# A minibinder against a bacterial Ig-like domain

A glycine, with no side chain to shield its backbone, lies between two isoleucines at the edge of a target strand. The target is a bacterial Ig-like domain-containing protein from Brevibacillus reuszeri, and the binder is an 87-residue miniprotein. Every structure and outcome here is computed, and no affinity is measured.

Target sequence: MKMEKMLVTMLLATILTMGCSNPEPPALTNPSTYGELPSKGTEQDLQVEMSMPKKNYAAGTEKVSIEVKNHGSVQLLYGLAYQVEKREQGTWYAVPFQPNTAFVDIGIIVEPNHIRDEEMNLKMLDYPMTNGEYRIIKSFYLKGRELTLATYFTIGGETNANP

Starting design: DVVARLRLLSLVENTALQTDPDVFYYDAELVDLDTGIVYAFRLERNSKTKETIIEFINGNADKLTPAEKRAYRFAAYDLIMEALGLR

Predicted starting complex, target first:
Amino acid sequence: MKMEKMLVTMLLATILTMGCSNPEPPALTNPSTYGELPSKGTEQDLQVEMSMPKKNYAAGTEKVSIEVKNHGSVQLLYGLAYQVEKREQGTWYAVPFQPNTAFVDIGIIVEPNHIRDEEMNLKMLDYPMTNGEYRIIKSFYLKGRELTLATYFTIGGETNANP
Amino acid sequence: DVVARLRLLSLVENTALQTDPDVFYYDAELVDLDTGIVYAFRLERNSKTKETIIEFINGNADKLTPAEKRAYRFAAYDLIMEALGLR
């Protein structure tokens, strides 16, 4: 009786201590408003692709690069704004920006058969970019149409010694 | 669906902004044929890469919705590029 009660008490305390002494990374609390997102347009005249030349980044990476390719027959319009999401236990969650983050309100035109490269500064995010799966989301506009695309990358897992 | 019915009123190269010899700036005024409101645009274009940026440069755009801004940028791009002989 006493030994069994002490064992159960020690086991419960151990479980509680492990939970308390192994804090989770800061939790992301805003689930994505998107479902699965393609990396390229699915309609005949909407041949737009957003991709990343490099998809695997070391921990501590400050910048990532994307390519926007217009394979279609009409001009593409988009802006500097983007969203980042992280996958946690099968669900995508919004990664917040730093307070007072704003994007310059410009219109970028990509003509048919042209490509634009863009760098994104991950330090604009108010999140310790922990190891995991991420996606970058941007919206693209063609006359009368909107297309939301994502491109996918990972942080961590494989690193150079002492990155 | 927003439709932009604009007409080009004026187009001037803004040489004072040029610092890169391959990057050109054009300032344009376009009138909305439905409202009579005049919108001012700046088109920035790299003549080698064909990279193009279009911006509103007067305050009349402040009351436009995002969808209207997009439609107006497309229409202004088409009209400015046609006037420049680049389309």

The binder's fourth strand pairs with the target's backbone at G107 and I109, while its helix lies across target Q75, L77 and Y141. Each trial modifies the running best, initially the starting design, and is compared with it. Substitutions always refer to the binder.

## The helix beside the target's aspartate

Trial 1. Binder helix residues K69 and R73 both form salt bridges with target D105. R73 also hydrogen-bonds to that residue's backbone and lies against target L77 and G107. Does predicted binding rise after K69R+R73V?

Result: No, it falls. R69 keeps its salt bridge, but V73 reaches only target L77. The short valine is the likelier cause, though neither substitution is tested alone.

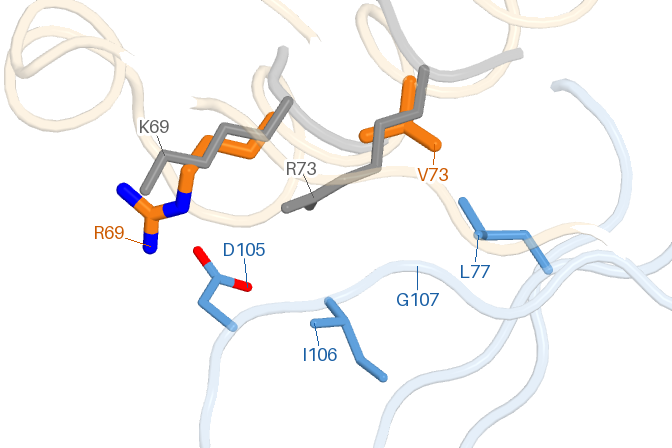
K69R+R73V near target L77, D105 and G107, with old side chains gray, new ones orange and target residues blue. Dashes in these pictures mark polar contacts in a single prediction; the discussion ignores those that don't recur across predictions.

Trial 2. Binder K69 pairs with target D105, while the terminal R87 just grazes target Q75. Would K69T+R87K strengthen the modelled grip?

Result: No, it weakens it. Neither new residue holds a lasting contact, although binder R73 picks up target I106. Losing the lysine's salt bridge is a plausible explanation.

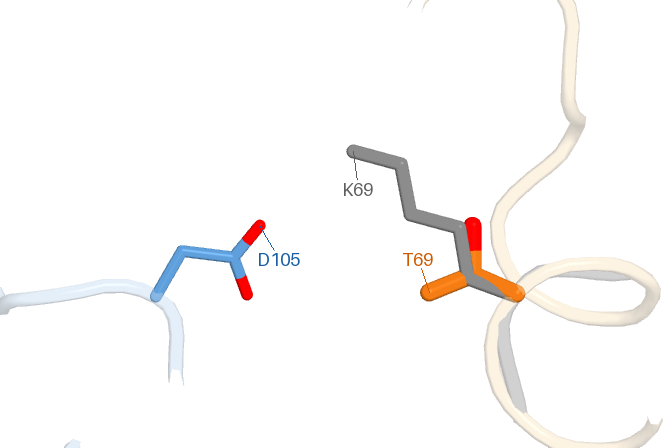
K69T beside target D105.

## Around the target's I109 and E111

Trial 3. On the binder's strand, E51 rests against target R116 and forms a salt bridge with it. On the helix, Y77 touches target Q75 and I109 and hydrogen-bonds to E111. Is E51L+Y77H a predicted improvement?

Result: No, it is neither better nor worse. L51 still touches target R116, and H77 keeps I109 and the hydrogen bond. The salt bridges from binder positions 51 and 45 both vanish, suggesting that these exposed charge pairs add little.

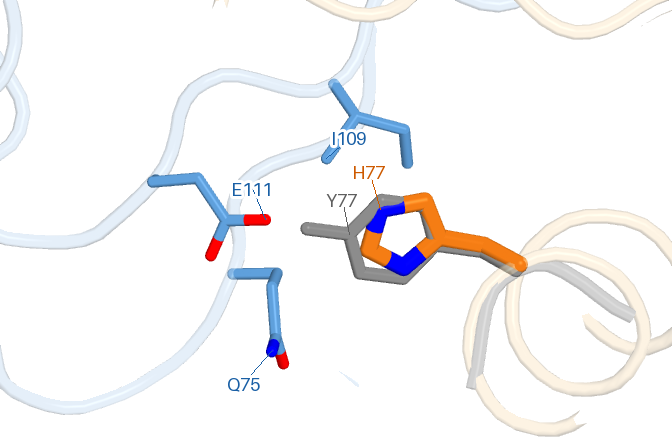
Y77H with target Q75, I109 and E111.

Trial 4. Binder E51 again starts paired with target R116, and Y77 hydrogen-bonded to target E111. Does computed binding rise after E51D+Y77L?

Result: No, it stays flat. D51 touches target R116 without a salt bridge. L77 of the binder cannot hydrogen-bond through its side chain, but it covers target I109, now helped by binder I54. That nonpolar cover may be enough.

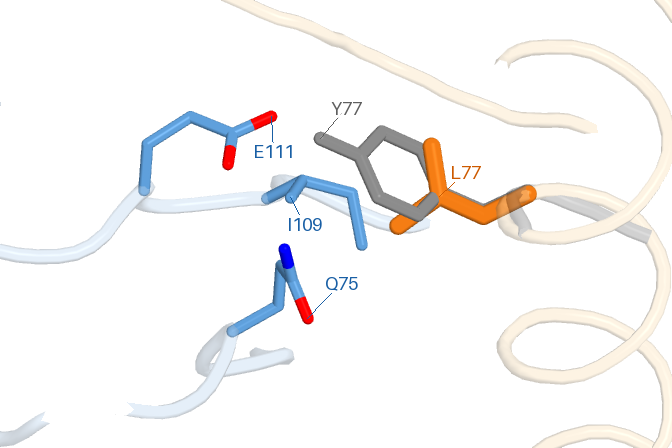
Y77L with target Q75, I109 and E111.

Trial 5. Binder R73 spans target L77, D105 and G107, while Y77 spans Q75, I109 and E111. Would R73T+Y77R tighten the predicted hold?

Result: No, it loosens it greatly. T73 retains only target L77, and binder I54 loses side-chain contact with G107. R77 gains a salt bridge to target E111 as binder R45 loses one. Shortening position 73 probably leaves a gap that this exchange cannot offset.

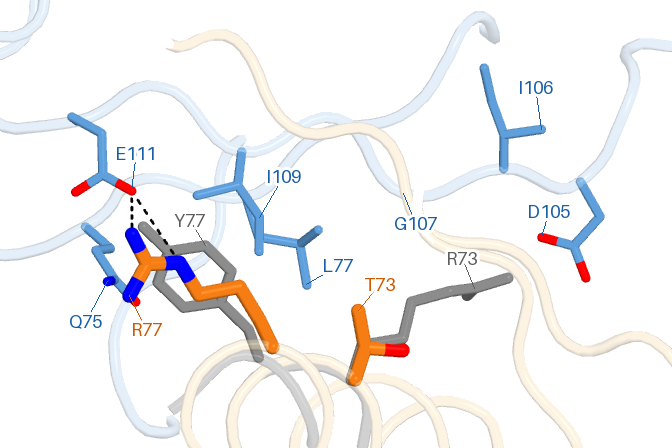
R73T+Y77R with target L77, D105, G107, I109 and E111.

Trial 6. Binder R45, on the third strand, forms a salt bridge with target E111, and helix residue D78 forms another with K143. Does R45H+D78S make a better binder in the model?

Result: No, the two designs are about level. Both bridges disappear, so they seem dispensable. Binder R73 also slips off target L77 and G107, a reminder that a lost contact does not always change the outcome.

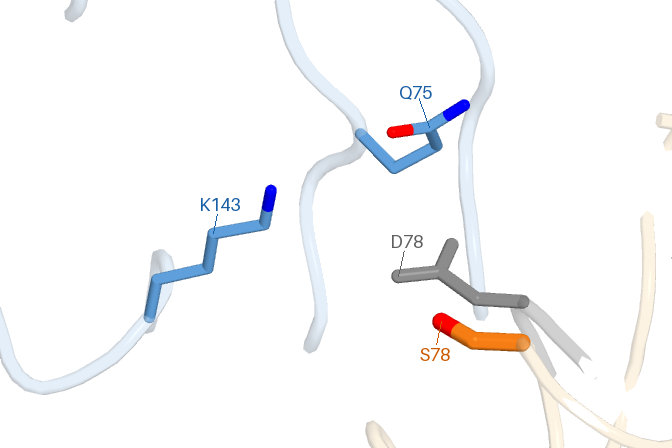
D78S near target Q75 and K143.

Trial 7. Binder strand residue I53 touches target I106, and Y77 donates a hydrogen bond to target E111. Is binding expected to rise after I53L+Y77W?

Result: No, it falls. L53 adds target I108, while W77 lies against Q75, I109 and E111 without the hydrogen bond. Leucine lacks that bond too and is tolerated, so the contacts do not explain the decline.

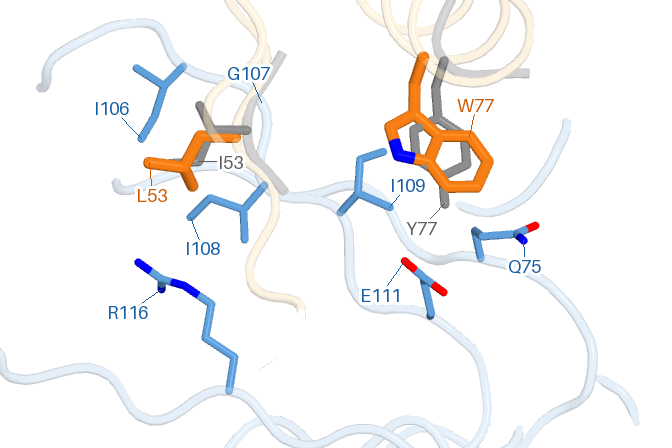
I53L+Y77W with target Q75, I106, I108, I109 and E111.

## The helix face and its flanks

Trial 8. Binder helix residue R70 lies across target L77 and Y141, and E51 pairs with target R116. Would E51D+R70M strengthen the computed grip?

Result: No, it weakens it. M70 keeps both partners and D51 still touches target R116, but binder R73 leaves G107. Since E51D is tolerated in trial 4, suspicion falls on the methionine, perhaps acting through nearby R73.

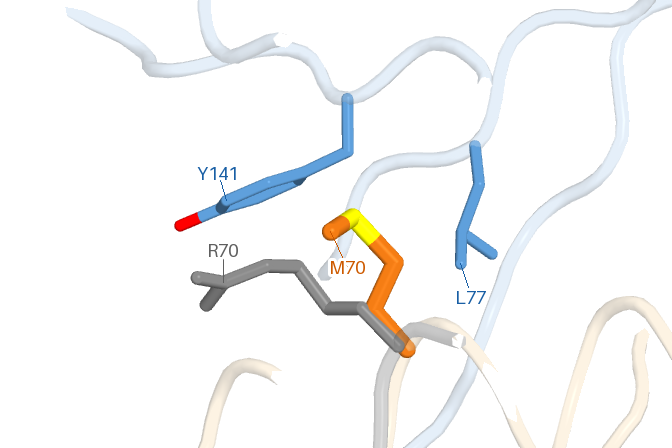
R70M against target L77 and Y141.

Trial 9. Binder R73 supplies a positive charge to target D105, while Y77 touches Q75, I109 and E111. Does R73E+Y77I represent a predicted improvement?

Result: No, a large regression. E73 loses the arginine's contacts and places a negative charge near target D105, while I77 keeps only I109. Repulsion and lost cover at position 73 probably both contribute.

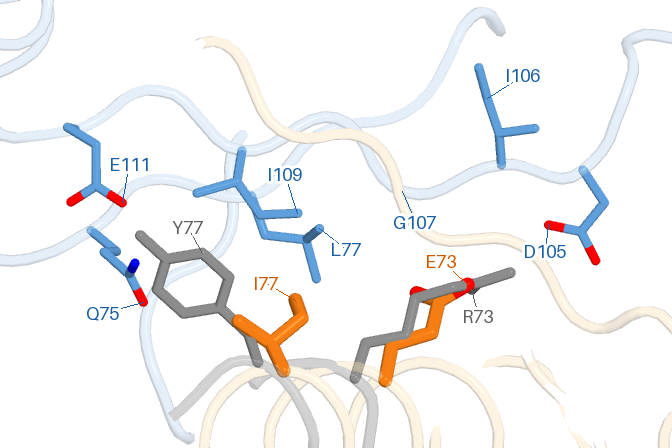
R73E+Y77I with target L77, D105, G107, I109 and E111.

Trial 10. Binder E51 is salt-bridged to target R116, and R87 brushes target Q75. Does modelled binding rise after E51M+R87S?

Result: No, it holds steady. M51 reaches target I108 and R116, while S87 has no lasting partner. Binder T52 and I54 lose side-chain contact with the target strand, which may cancel any gain.

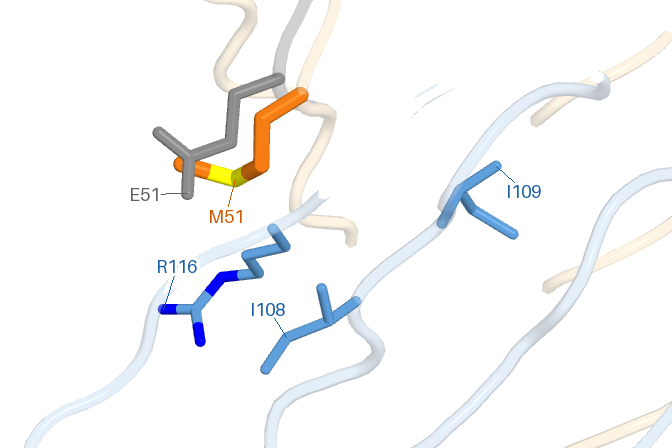
E51M near target I108, I109 and R116.

Trial 11. Binder F74 sits on the helix among target Q75, L77, Y141, L142 and K143, with R70 sharing L77 and Y141. Would R70E+F74H firm up the predicted grip?

Result: No, it weakens it sharply. E70 retains its partners, but H74 keeps only target L77, and binder R73 leaves G107. Making both positions polar or acidic in this way may suit the largely nonpolar patch poorly.

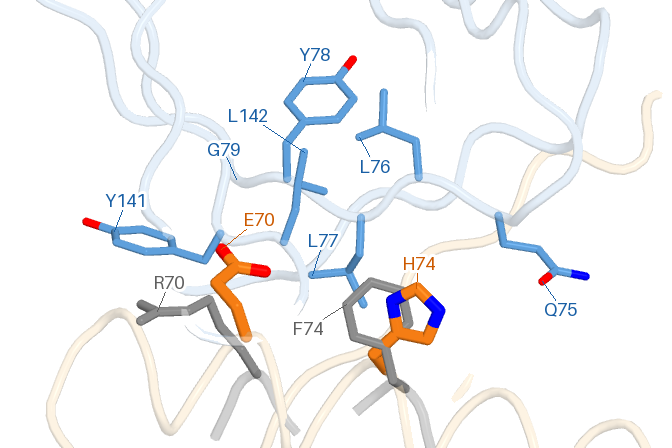
R70E+F74H with target Q75, L77, Y141 and L142.

Trial 12. Binder F74 covers the patch around target L77 and Y141, and D78 pairs with K143. Is F74H+D78G an improvement in the model?

Result: No, it is far worse. H74 only skims target L77 and K143, G78 has no steady partner, and binder R73 shifts off L77 and G107. Histidine is common to this trial and the previous one, so it is suspect, though glycine may also destabilize the helix.

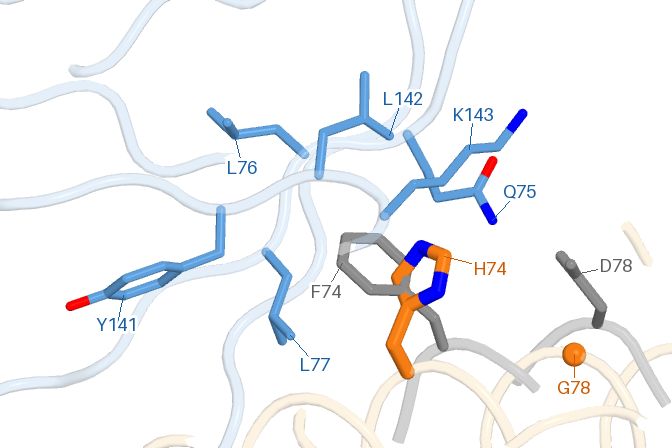
F74H+D78G with target Q75, L77, Y141 and K143.

Trial 13. Binder R70 touches target L77 and Y141, while R87 lightly meets Q75. Does predicted binding rise after R70L+R87H?

Result: No, it drops. L70 keeps only target Y141, and H87 grazes E111. Binder T52 loses side-chain contact with target I109, and R73 again leaves G107, so the cost may partly be indirect.

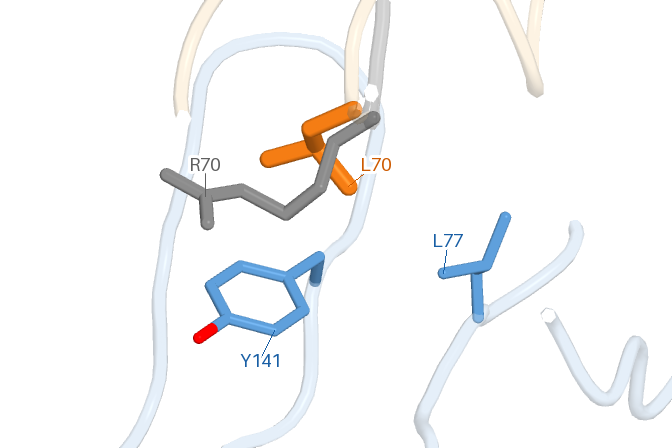
R70L near target L77 and Y141.

## The paired strand and the adjoining helix

Trial 14. Binder T52 touches target I109 and shares a backbone hydrogen bond with it. R73 lies over target L77 and G107 and bonds to D105. Would T52S+R73W strengthen the modelled grip?

Result: Yes, it strengthens it, and this design becomes the running best. S52 keeps the backbone bond but loses the side-chain contact. W73 gives up the arginine's polar bonds and spreads across target L77, D105, I106 and G107. A broad ring plausibly fills the space that glycine leaves open, which would also explain why shorter residues fare poorly, although T52S may contribute.

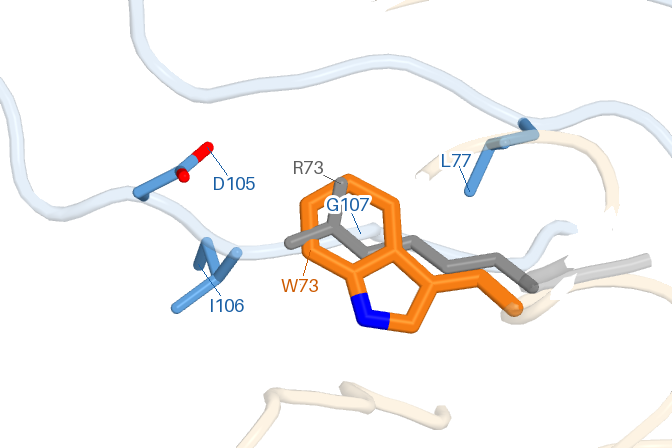
R73W over target L77, D105, I106 and G107.

Trial 15. In the running best, binder F74 still covers the patch around target Y141, and R87 now hydrogen-bonds to Q75 and pairs with E111. Does F74L+R87K represent a computed improvement?

Result: No, it is about equal. K87 preserves both polar links, while L74 touches only target L77. With W73 nearby, the phenylalanine's wide reach appears unnecessary.

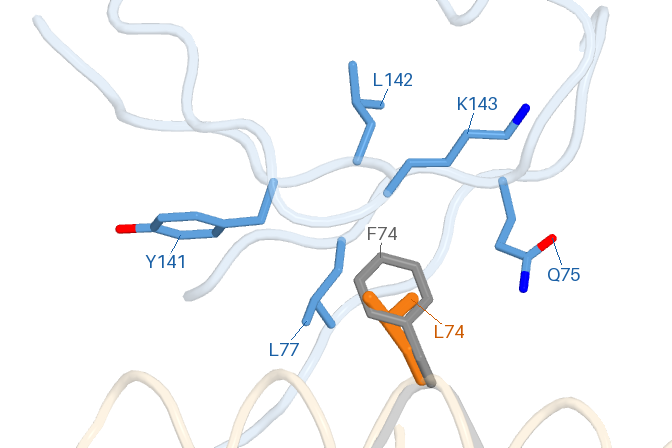
F74L with target Q75, L77, Y141, L142 and K143.

Trial 16. Binder E51 forms a salt bridge with target R116, and R87 forms one with E111. Is binding predicted to rise after E51Q+R87L?

Result: No, it stays flat. Q51 rests on target R116 and hydrogen-bonds to the backbone of I115. L87 merely brushes target Q75, and binder R45 resumes pairing with E111. These gains and losses may balance.

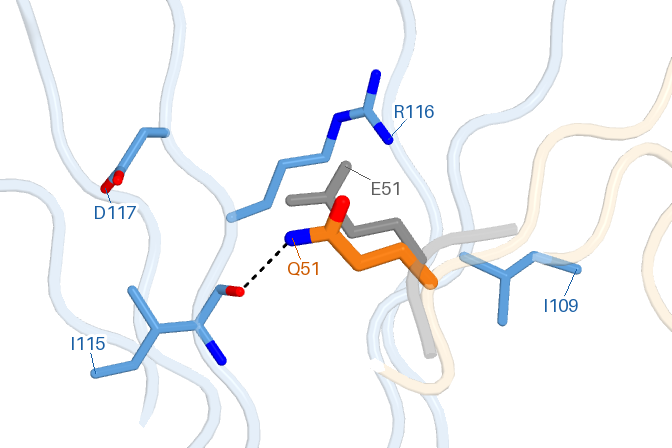
E51Q near target I115 and R116.

Trial 17. Binder R70 and F74 both lie against target L77 and Y141, with F74 extending to Q75, L142 and K143. Would R70I+F74D tighten the expected hold?

Result: No, it stays roughly where it is. I70 keeps both partners, while D74 touches target Y141, hydrogen-bonds to Q75 and forms a salt bridge with K143. These polar links may replace the lost ring contacts, so position 74 need not be nonpolar in this setting.

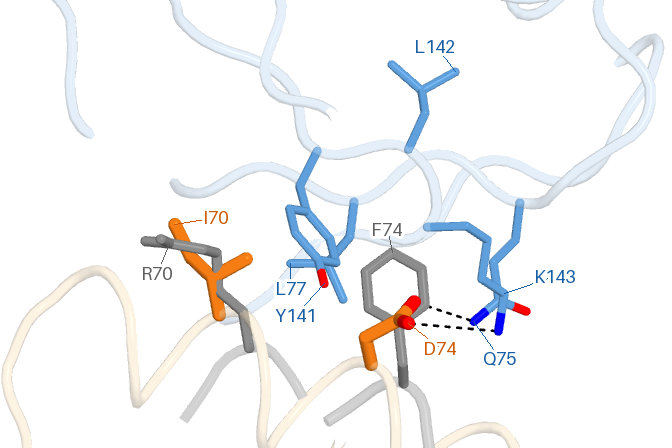
R70I+F74D with target Q75, L77, Y141 and K143.

Trial 18. Binder D32, on the second strand, has no sustained contact with the target, and E51 pairs with target R116. Does D32S+E51N improve predicted binding?

Result: Yes, an improvement, and both substitutions are carried forward. S32 remains unengaged, while N51 rests against target R116 and hydrogen-bonds to the backbone of I115. Glutamine makes the same contacts in trial 16 without a gain, so they alone cannot explain this one. The shorter amide may fit better, or D32S may help indirectly.

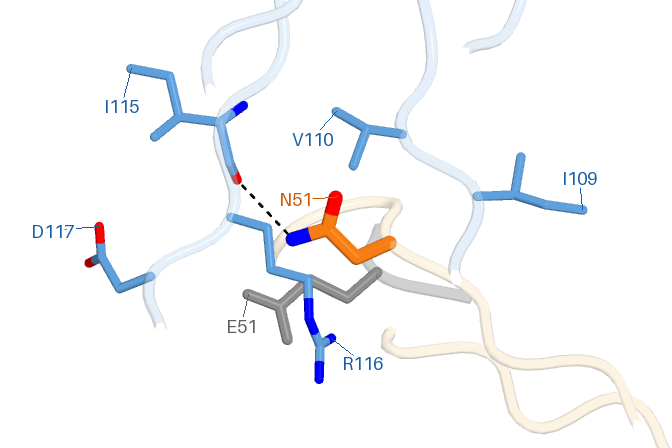
E51N near target I115 and R116.

## The complete interface

The best design overall comes from trial 18 and carries D32S+E51N+T52S+R73W. It is predicted to bind far better than the starting design, and its modelled interface is a confident one.

Final design: DVVARLRLLSLVENTALQTDPDVFYYDAELVSLDTGIVYAFRLERNSKTKNSIIEFINGNADKLTPAEKRAYWFAAYDLIMEALGLR

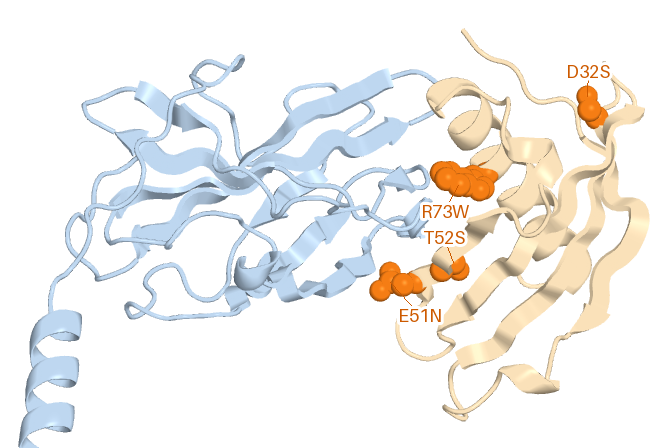
The final complex, with the target pale blue, the binder pale orange and side chains that differ from the start as orange spheres.

The predictions favor a binder strand whose positions 52 and 54 pair with the backbone of target I109 and G107, with isoleucine at 53 against I106. On the helix, they favor a broad aromatic side chain at 73, covering target L77 and D105 through G107. Lysine at 69 supplies the positive charge for target D105, and a neutral amide at 51 can reach the backbone of I115.

Binder position 77 covers target I109, with tyrosine, histidine and leucine all tolerated. Positions 70 and 74 cover target L77 and Y141. Arginine and phenylalanine are the safest choices there, although alternatives are tolerated in designs carrying W73.

Designs with a short or acidic residue at 73, histidine at 74 or threonine at 69 are predicted to bind less well, as is I53L+Y77W. Because all substitutions come in pairs, these preferences remain inferences. The outlying salt bridges to target E111, R116 and K143 appear optional, and the predictions favor covering the surface around target G107 over preserving them.